A phenylalanine sits on a loop beside alanine-rich strands in the target, a tail terminator protein from Coriobacteriia. The binder is a nanobody with three binding loops, CDR1 to CDR3. All structures and binding changes here are a computer model's predictions, not observations.

The target sequence is: MVTFKEARDELYRRMAKVAEGFADLYPGVQAPKVYDGFPTSEPPFYIAVDSIVDTATMGGRAVPGAGKLDFTIHVLCFARHSDQATASATLLAYVDAVFNAVMADQRLAMSVDNSFPSIEAAGASGDSSKYHMAAASVGVQCSVFAKCPQKFREVMQ

The starting nanobody is: QVQLQESGGGLVQAGGSLRLSCAASGSTFSILIMGWYRQAPGKEREFVAGIDFNGKTEYADSVKGRFTISRDNDTVYLQMNSLKPEDTAVYYCAASHWLRGFRDTRYDYWGQGTQVTVSS

Predicted structure:
Amino acid sequence: MVTFKEARDELYRRMAKVAEGFADLYPGVQAPKVYDGFPTSEPPFYIAVDSIVDTATMGGRAVPGAGKLDFTIHVLCFARHSDQATASATLLAYVDAVFNAVMADQRLAMSVDNSFPSIEAAGASGDSSKYHMAAASVGVQCSVFAKCPQKFREVMQ
Amino acid sequence: QVQLQESGGGLVQAGGSLRLSCAASGSTFSILIMGWYRQAPGKEREFVAGIDFNGKTEYADSVKGRFTISRDNDTVYLQMNSLKPEDTAVYYCAASHWLRGFRDTRYDYWGQGTQVTVSS
């Protein structure tokens, strides 16, 4: 069974729980707001879980109606602060939180067979403006052996 | 939302130079990538250059060494030197809140385009 929505939603739910307990997990660090997709209010501290998945491919040991499905869920971590060191340190805590949230259960509540986080891009603004930004994109690479459900074959007949 | 306004297009002789500008307005504080794409008549839109909020840049091979992308706050520029007839296209500015990759075409915002015509 294809599980894109289930895997994505579980990652979002997990990040929301991490944010609720953030003070205990990362004492002294500003807790993020967690968003389902990109935030419309532009907050200074957030983690956004992309509302769609990326790079979905079928490969490996594919046979008719079944195969290894690989896809990526992107998570954007963002911190803006008047102090550059604070923005950077906060961002690193958010990246750590994404990594730890995935590592706590790499099957994402049995929605996939495995998931693996990696930093796809990261940086901190050196801009001389009043505020400094730090951001990172974490890709959560998911894999699952998926079969076409018998119900789908029955409906299409 | 974000609006993108291109300017600086026009007619130029081969070997000449042109500087495109793209001003972003609206809710711009979390735009992390901006870039330029171009589309010639009868061709698919192609990546030209991109810049992220860190100042990291990437260029298409066909423009590398001739074009320079730069950013000043909410404005991105494309300096185009040694222009060739094959650079003739509509140039589009693009911007994204996501830090995906310069060549990922899922930019959140696109400008209306500015025409660049290079005569031989």
């Amino acid at each position: 069974m294809v599980t894109f929505k289930e895997a994505r939603d579980e990652l979002y739910r997990r990040m929301a729980k991490v944010a609720e307990g953030f003070a205990d997990l990362y004492p002294g660090v500003q807790a993020p707001k967690v968003y389902d997709g990109f935030p419309t209010s532009e907050p200074p501290f957030y983690i956004a879980v992309d509302s769609i998945v990326d790079t979905a491919t079928m490969g490996g040991r594919a046979v008719p109606g079944a195969g290894k499905l690989d896809f990526t869920i992107h998570v954007l971590c963002f911190a803006r602060h008047s102090d550059q060191a604070t923005a950077s340190a906060t961002l690193l805590a958010y990246v750590d939180a994404v990594f730890n949230a995935v590592m706590a259960d790499q099957r994402l509540a049995m929605s996939v067979d495995n998931s693996f986080p990696s930093i796809e891009a990261a940086g901190a603004s050196g801009d001389s403006s009043k505020y400094h930004m730090a951001a990172a994109s974490v890709g959560v690479q998911c894999s699952v052996f998926a079969k076409c459900p018998q119900k789908f074959r029955e409906v299409m007949q | 939302q974000v609006q993108l306004q291109e300017s600086g297009g026009g007619l130029v002789q081969a070997g000449g130079s042109l500087r495109l500008s793209c001003a972003a307005s609206g809710s711009t504080f979390s735009i992390l990538i901006m870039g330029w794409y171009r589309q010639a008549p009868g061709k698919e839109r192609e990546f030209v250059a991109g810049i992220d909020f860190n100042g990291k840049t990437e260029y298409a091979d066909s423009v590398k060494g001739r074009f320079t992308i730069s950013r000043d706050n909410d404005t991105v520029y494309l300096q185009m030197n040694s222009l060739k007839p094959e650079d003739t296209a509509v140039y589009y500015c693009a911007a994204s809140h996501w830090l995906r990759g310069f060549r990922d075409t899922r930019y959140d915002y696109w400008g209306q385009g500015t025409q660049v015509t290079v005569s031989s």

Numbering runs sequentially along each chain, without an antibody scheme. Mutations belong to the binder, and their contact partners to the target. Each trial modifies the parent, the best design so far.

How does arginine 106 to lysine, in CDR3, stack up against the parent in predicted binding? Roughly level. The arginine forms a salt bridge with the target's Asp54, while lysine finds no lasting partner, so that bridge seems dispensable. The parent stays.

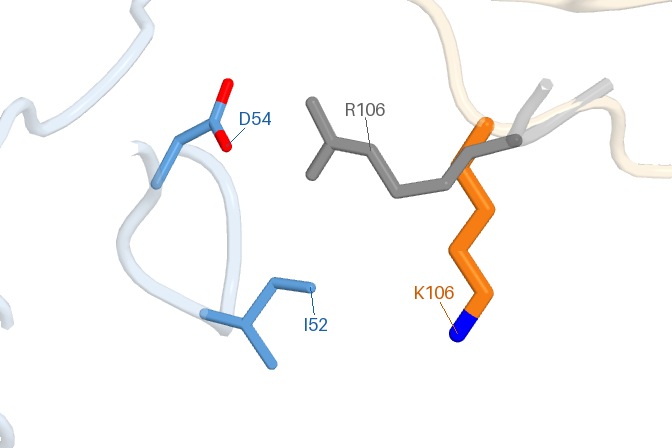
Arginine 106 to lysine near target Ile52 and Asp54, with the old side chain gray, the new one orange and target residues blue. The close-ups each come from a single predicted structure, whose polar contacts are dashed; the discussion ignores those that don't recur across predictions.

Would combining phenylalanine 29 to arginine in CDR1 with tryptophan 98 to leucine and leucine 99 to asparagine in CDR3 give a better predicted binder? No, a worse one, and the parent stays. The original residues cover target Glu42 and Phe78, Phe38 and Leu76, and Ala121 and Ala135, respectively. The variant cannot be placed reliably, so lost hydrophobic packing is only a plausible cause.

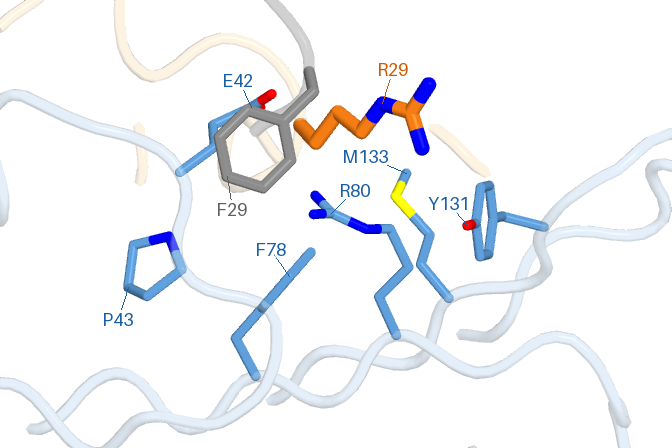
Phenylalanine 29 to arginine near target Glu42, Phe78 and Arg80.

In the model, does phenylalanine 29 to threonine tighten or loosen the complex? It tightens it, giving a new parent. The ring rests against target Glu42, Pro43, Phe78 and Arg80, whereas threonine hydrogen-bonds to Glu42 through both backbone and side chain. A hydroxyl may suit this carboxylate better than a ring does.

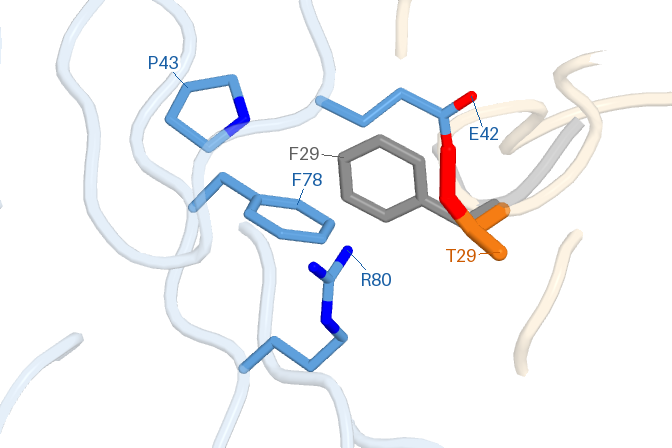
Phenylalanine 29 to threonine near target Glu42, Pro43, Phe78 and Arg80.

Is a variant with threonine 28 to serine and leucine 32 to tyrosine in CDR1, plus arginine 100 to glutamate in CDR3, predicted to bind less well? Yes, far less well, and it is dropped. In the parent, Thr28 grazes target Glu42, Leu32 lies against Leu76 and Phe78, and Arg100 pairs with Asp50 and Asp54. Glutamate could repel those aspartates and tyrosine could crowd its neighbors, but no dependable pose emerges to show it.

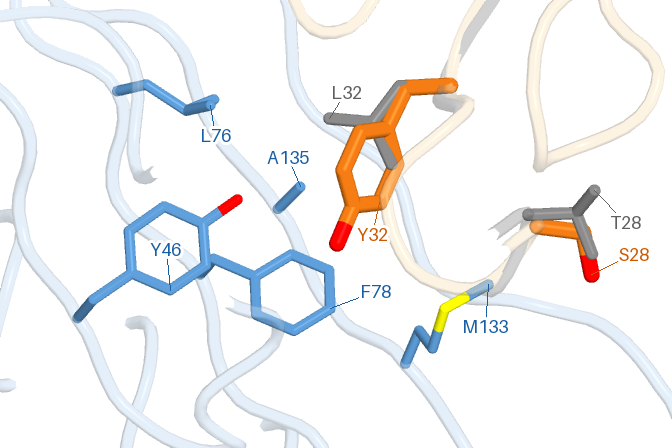
Leucine 32 to tyrosine and threonine 28 to serine, laid onto the parent's pose, with target Leu76 and Phe78.

Where does the model place serine 27 to alanine and leucine 32 to methionine in CDR1, with asparagine 54 to tyrosine in CDR2? Behind the parent, which stays. The original residues respectively meet target Glu42, rest on Leu76 and Phe78, and skim Gly123 to Gly126. The new pose is too uncertain to explain the loss.

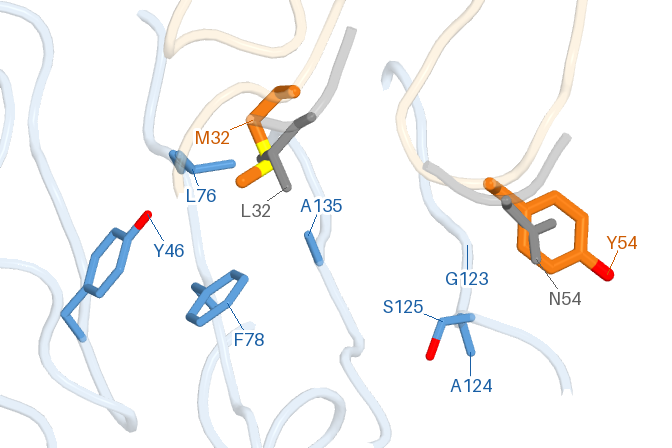
Asparagine 54 to tyrosine and leucine 32 to methionine near target Leu76, Phe78 and Ala124.

Would threonine 29 to phenylalanine, with aspartate 104 to asparagine in CDR3, give a better predicted binder? No, an equivalent one, so neither is kept. The ring trades hydrogen bonds to target Glu42 for packing along Pro39 to Glu42, while the binder's Ser30 picks up a bond to Glu42. Asn104 brushes target Asp54, where aspartate has no steady partner. Either could offset the loss of threonine.

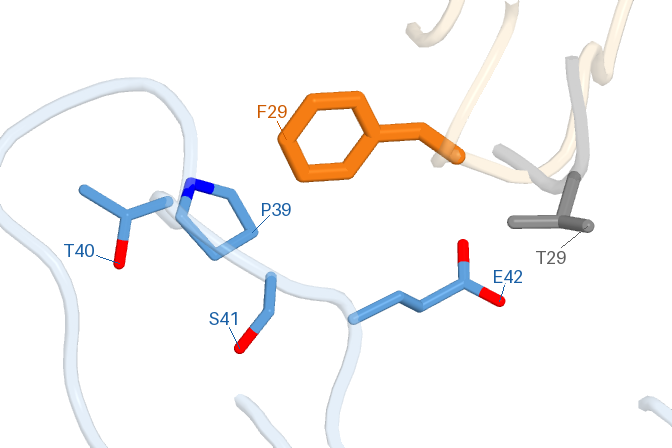
Threonine 29 to phenylalanine, with the parent laid onto the new pose, beside target Pro39 to Glu42.

Do threonine 28 to valine and asparagine 54 to tryptophan tighten or loosen the modelled complex? They tighten it, and both are carried forward. Val28 makes a backbone hydrogen bond to target Glu42, which threonine only grazes. Trp54 replaces a glancing contact, spreading over Ala121 to Gly123, Ala135 and Ala136 and bonding to the backbone of Gly123 and Ala135. Such small residues probably leave room for a broad ring, though this trial cannot separate the mutations.

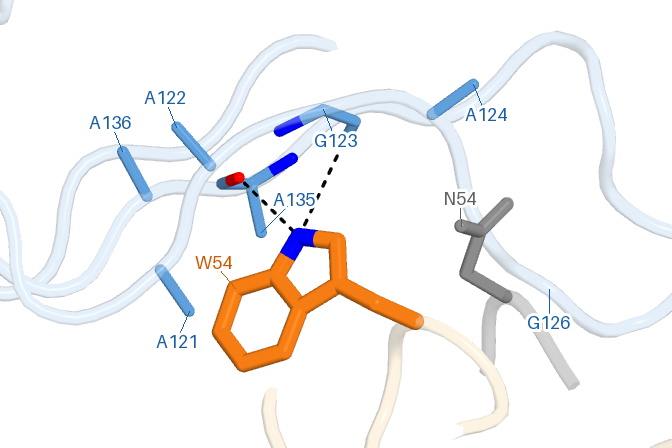
Asparagine 54 to tryptophan near target Ala121, Gly123 and Ala135.

Does isoleucine 33 to leucine, in CDR1, bind less well in the model? No, about as well. Neither side chain keeps contact with the target, and the parent stays.

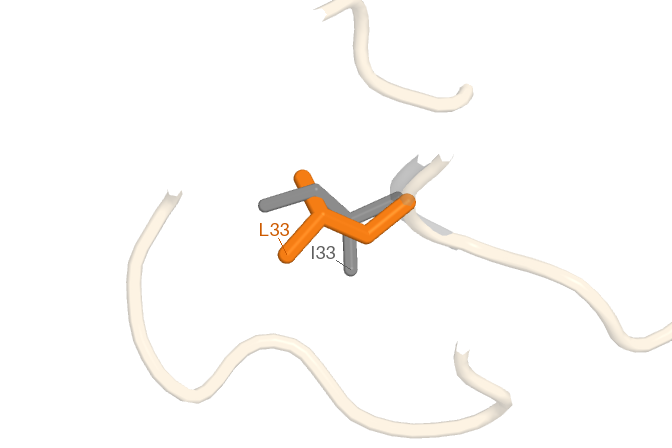
Isoleucine 33 to leucine, with no target residue close enough to draw.

How does a variant with serine 30 to glycine in CDR1, glycine 55 to leucine in CDR2 and arginine 100 to leucine compare in predicted binding? It falls behind and is dropped. Positions 30 and 55 lose faint contacts around target Pro39 and Gly126. Leu100 rests on His74 but cannot replace arginine's salt bridge to Asp50. The lost charge may matter, though the whole binder also shifts.

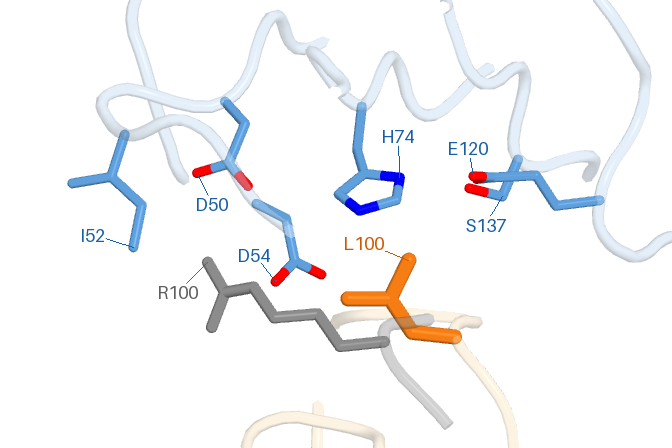
Arginine 100 to leucine near target Asp50, Asp54 and His74.

Would phenylalanine 53 to tryptophan, in CDR2, make a better predicted binder? No, a worse one, so phenylalanine stays. Both rings cover target Ser125 and Met133 to Ala135, but tryptophan gains Ala124 while losing Phe78 and a backbone bond to Gly126. The binder's Trp54 also loses its bond to Gly123, suggesting that the larger ring unsettles the loop.

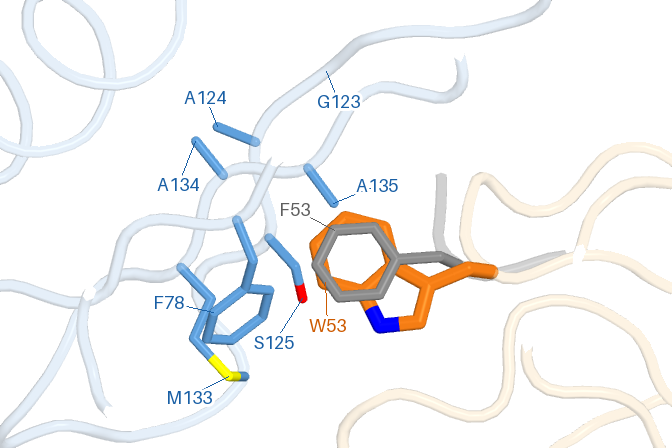
Phenylalanine 53 to tryptophan near target Phe78, Ser125 and Met133.

Does serine 27 to histidine, together with phenylalanine 53 to tryptophan, tighten or loosen the modelled complex? It loosens it, and both are dropped. Histidine keeps serine's contact with target Glu42 and adds a hydrogen bond to the Thr40 backbone. Trp53 again loses Phe78 and Gly126, and the added bond apparently cannot compensate.

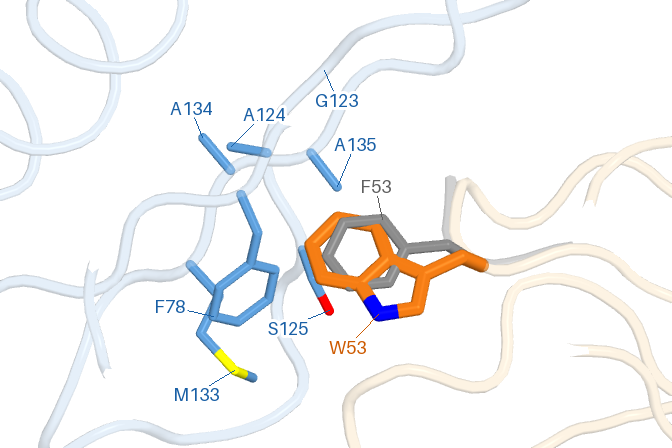
Phenylalanine 53 to tryptophan in the double variant, near target Phe78 and Met133.

Is the combination of serine 30 to threonine, isoleucine 33 to leucine and aspartate 104 to asparagine predicted to bind less well? No, it binds better in the model and becomes the parent. Where serine only skims the surface, Thr30 packs against target Phe38 and Phe78 and hydrogen-bonds to Glu42. Asn104 removes a negative charge near target Asp54, and Leu33 still has no partner. Added packing and reduced repulsion are both plausible causes.

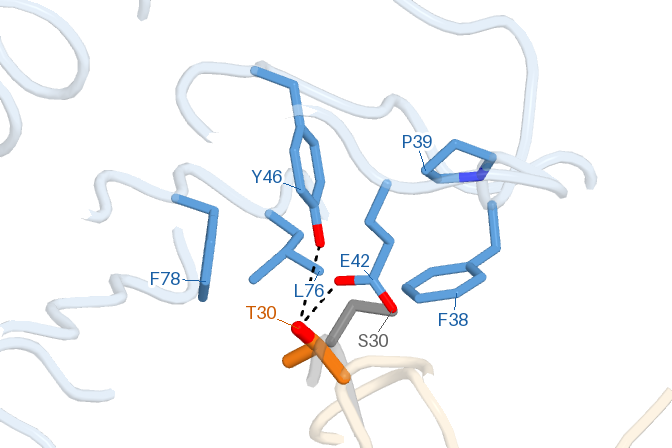
Serine 30 to threonine near target Phe38, Glu42 and Phe78.

How does tryptophan 54 to asparagine stack up in predicted binding? Behind the parent, so tryptophan stays. Asparagine touches only target Ala124, giving up the ring's broad cover and its bonds to the Gly123 and Ala135 backbone. This lone reversal supports a contribution from tryptophan itself.

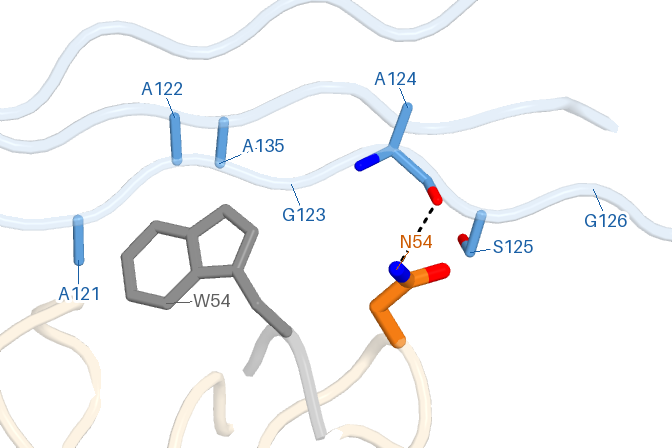
Tryptophan 54 to asparagine near target Gly123, Ala124 and Ala135.

Would aspartate 52 to tyrosine in CDR2, with histidine 97 to glutamine and arginine 100 to lysine in CDR3, give a better predicted binder? Yes, and all are carried forward. Tyr52 just reaches target Ala121, where aspartate has no partner, and Gln97 keeps histidine's contact with Phe38. Lys100 stays positive but lies against His74, without arginine's bridge to Asp50 in this prediction. The pose shifts, and no single mutation can take the credit.

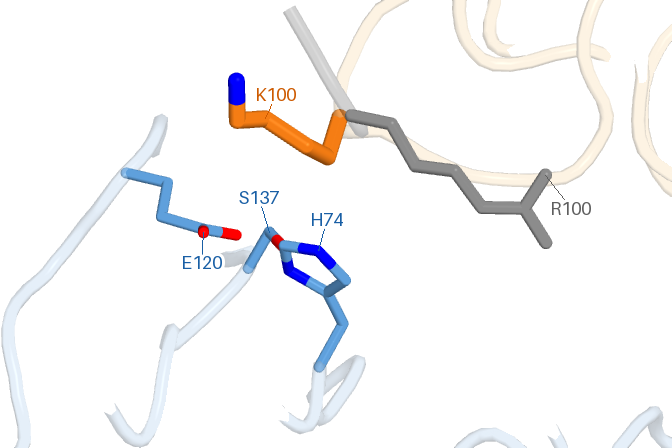
Arginine 100 to lysine, with the parent laid onto the new pose, near target His74, Glu120 and Ser137.

In the model, does tyrosine 107 to asparagine, in CDR3, tighten or loosen the complex? It tightens it, giving a new parent. Tyrosine touches and hydrogen-bonds to target Asp50, while asparagine has no steady partner. The binder's Trp54 gains contact with Ser125, but the contacts do not really explain the improvement.

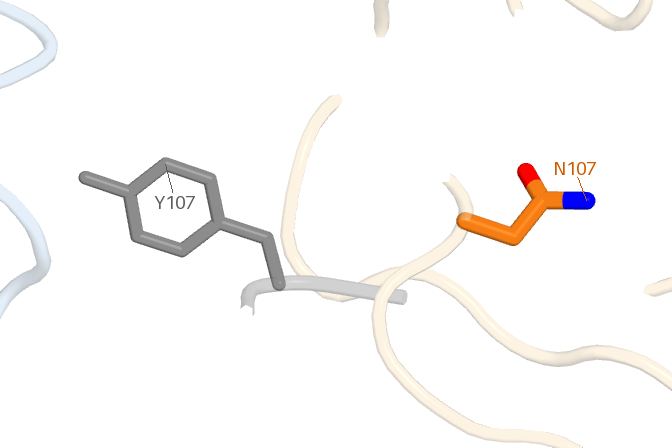
Tyrosine 107 to asparagine, with the parent laid onto the new pose and no target residue close enough to draw.

Does a variant with valine 28 to leucine, threonine 30 to lysine and tyrosine 52 to leucine bind less well in the model? Yes, far less well, and it is dropped. Position 28 still grazes target Thr40 and Glu42, and position 52 loses its light touch on Ala121. Lys30 keeps the backbone bond to Glu42 but loses threonine's side-chain bond, forming no salt bridge despite its charge. That loss may contribute, though it is not tested alone.

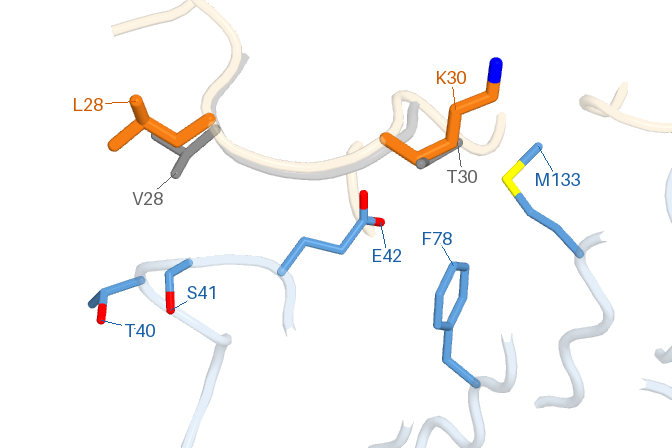
Threonine 30 to lysine and valine 28 to leucine near target Thr40, Glu42 and Met133.

Where does phenylalanine 53 to leucine stand in predicted binding? Behind the parent, which stays. Leucine keeps target Met133 but loses Ser125, Ala134 and Ala135. Since tryptophan also fares worse, this spot seems to fit a ring of phenylalanine's size.

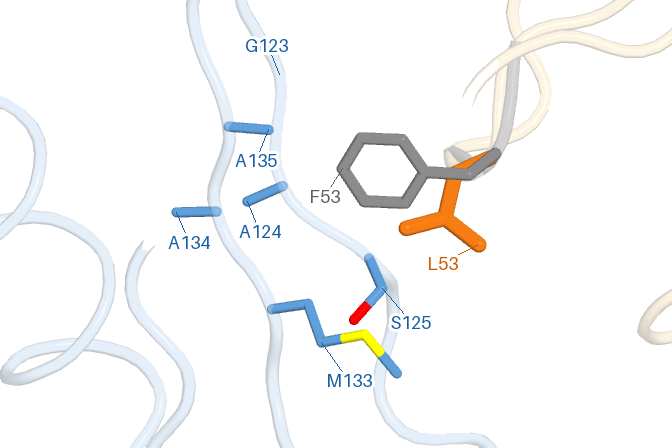
Phenylalanine 53 to leucine near target Ser125, Met133 and Ala135.

Would valine 28 to asparagine give a better predicted binder? No, an equivalent one, so valine stays. Asparagine turns a glancing contact into a hydrogen bond with the target's Thr40 backbone, perhaps gaining little because water can make the same bond.

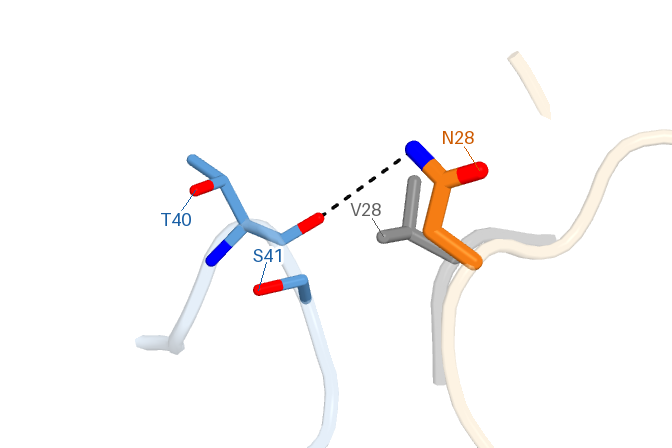
Valine 28 to asparagine near target Thr40 and Ser41.

The best design overall is the parent formed by tyrosine 107 to asparagine. It is predicted to bind far better than the start, with a confidently modelled interface.

Its sequence is: QVQLQESGGGLVQAGGSLRLSCAASGSVTTILLMGWYRQAPGKEREFVAGIYFWGKTEYADSVKGRFTISRDNDTVYLQMNSLKPEDTAVYYCAASQWLKGFRNTRNDYWGQGTQVTVSS

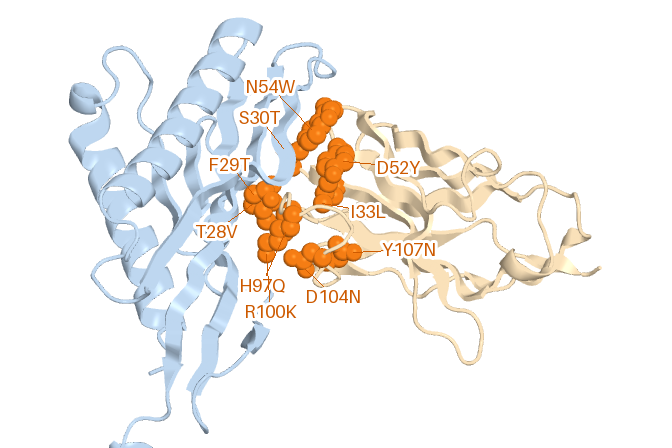
The final complex, with the target pale blue, the binder pale orange and side chains that differ from the start as orange spheres.

Against this target, the predictions favor small hydroxyl side chains in CDR1, with the binder's Thr29 against target Phe38 and Glu42, and Thr30 hydrogen-bonding to Glu42. In CDR2 they favor Phe53 over target Met133 to Ala135 and the broad Trp54 over Ala122, Gly123 and Ser125. The binder's Leu32, Trp98 and Leu99 supply hydrophobic packing around target Leu76, Phe38 and Ala135, though none is tested alone.

The target's acidic patch appears to suit positive or neutral polar partners: in the final model, the binder's Lys100 and Arg106 both pair with Asp50, and Asn104 bonds to Asp54. The predictions argue against tryptophan or leucine at binder position 53 and asparagine at 54. Less certainly, since these come only in combinations, they discourage lysine at 30, replacing Leu32 and removing the positive charge at 100.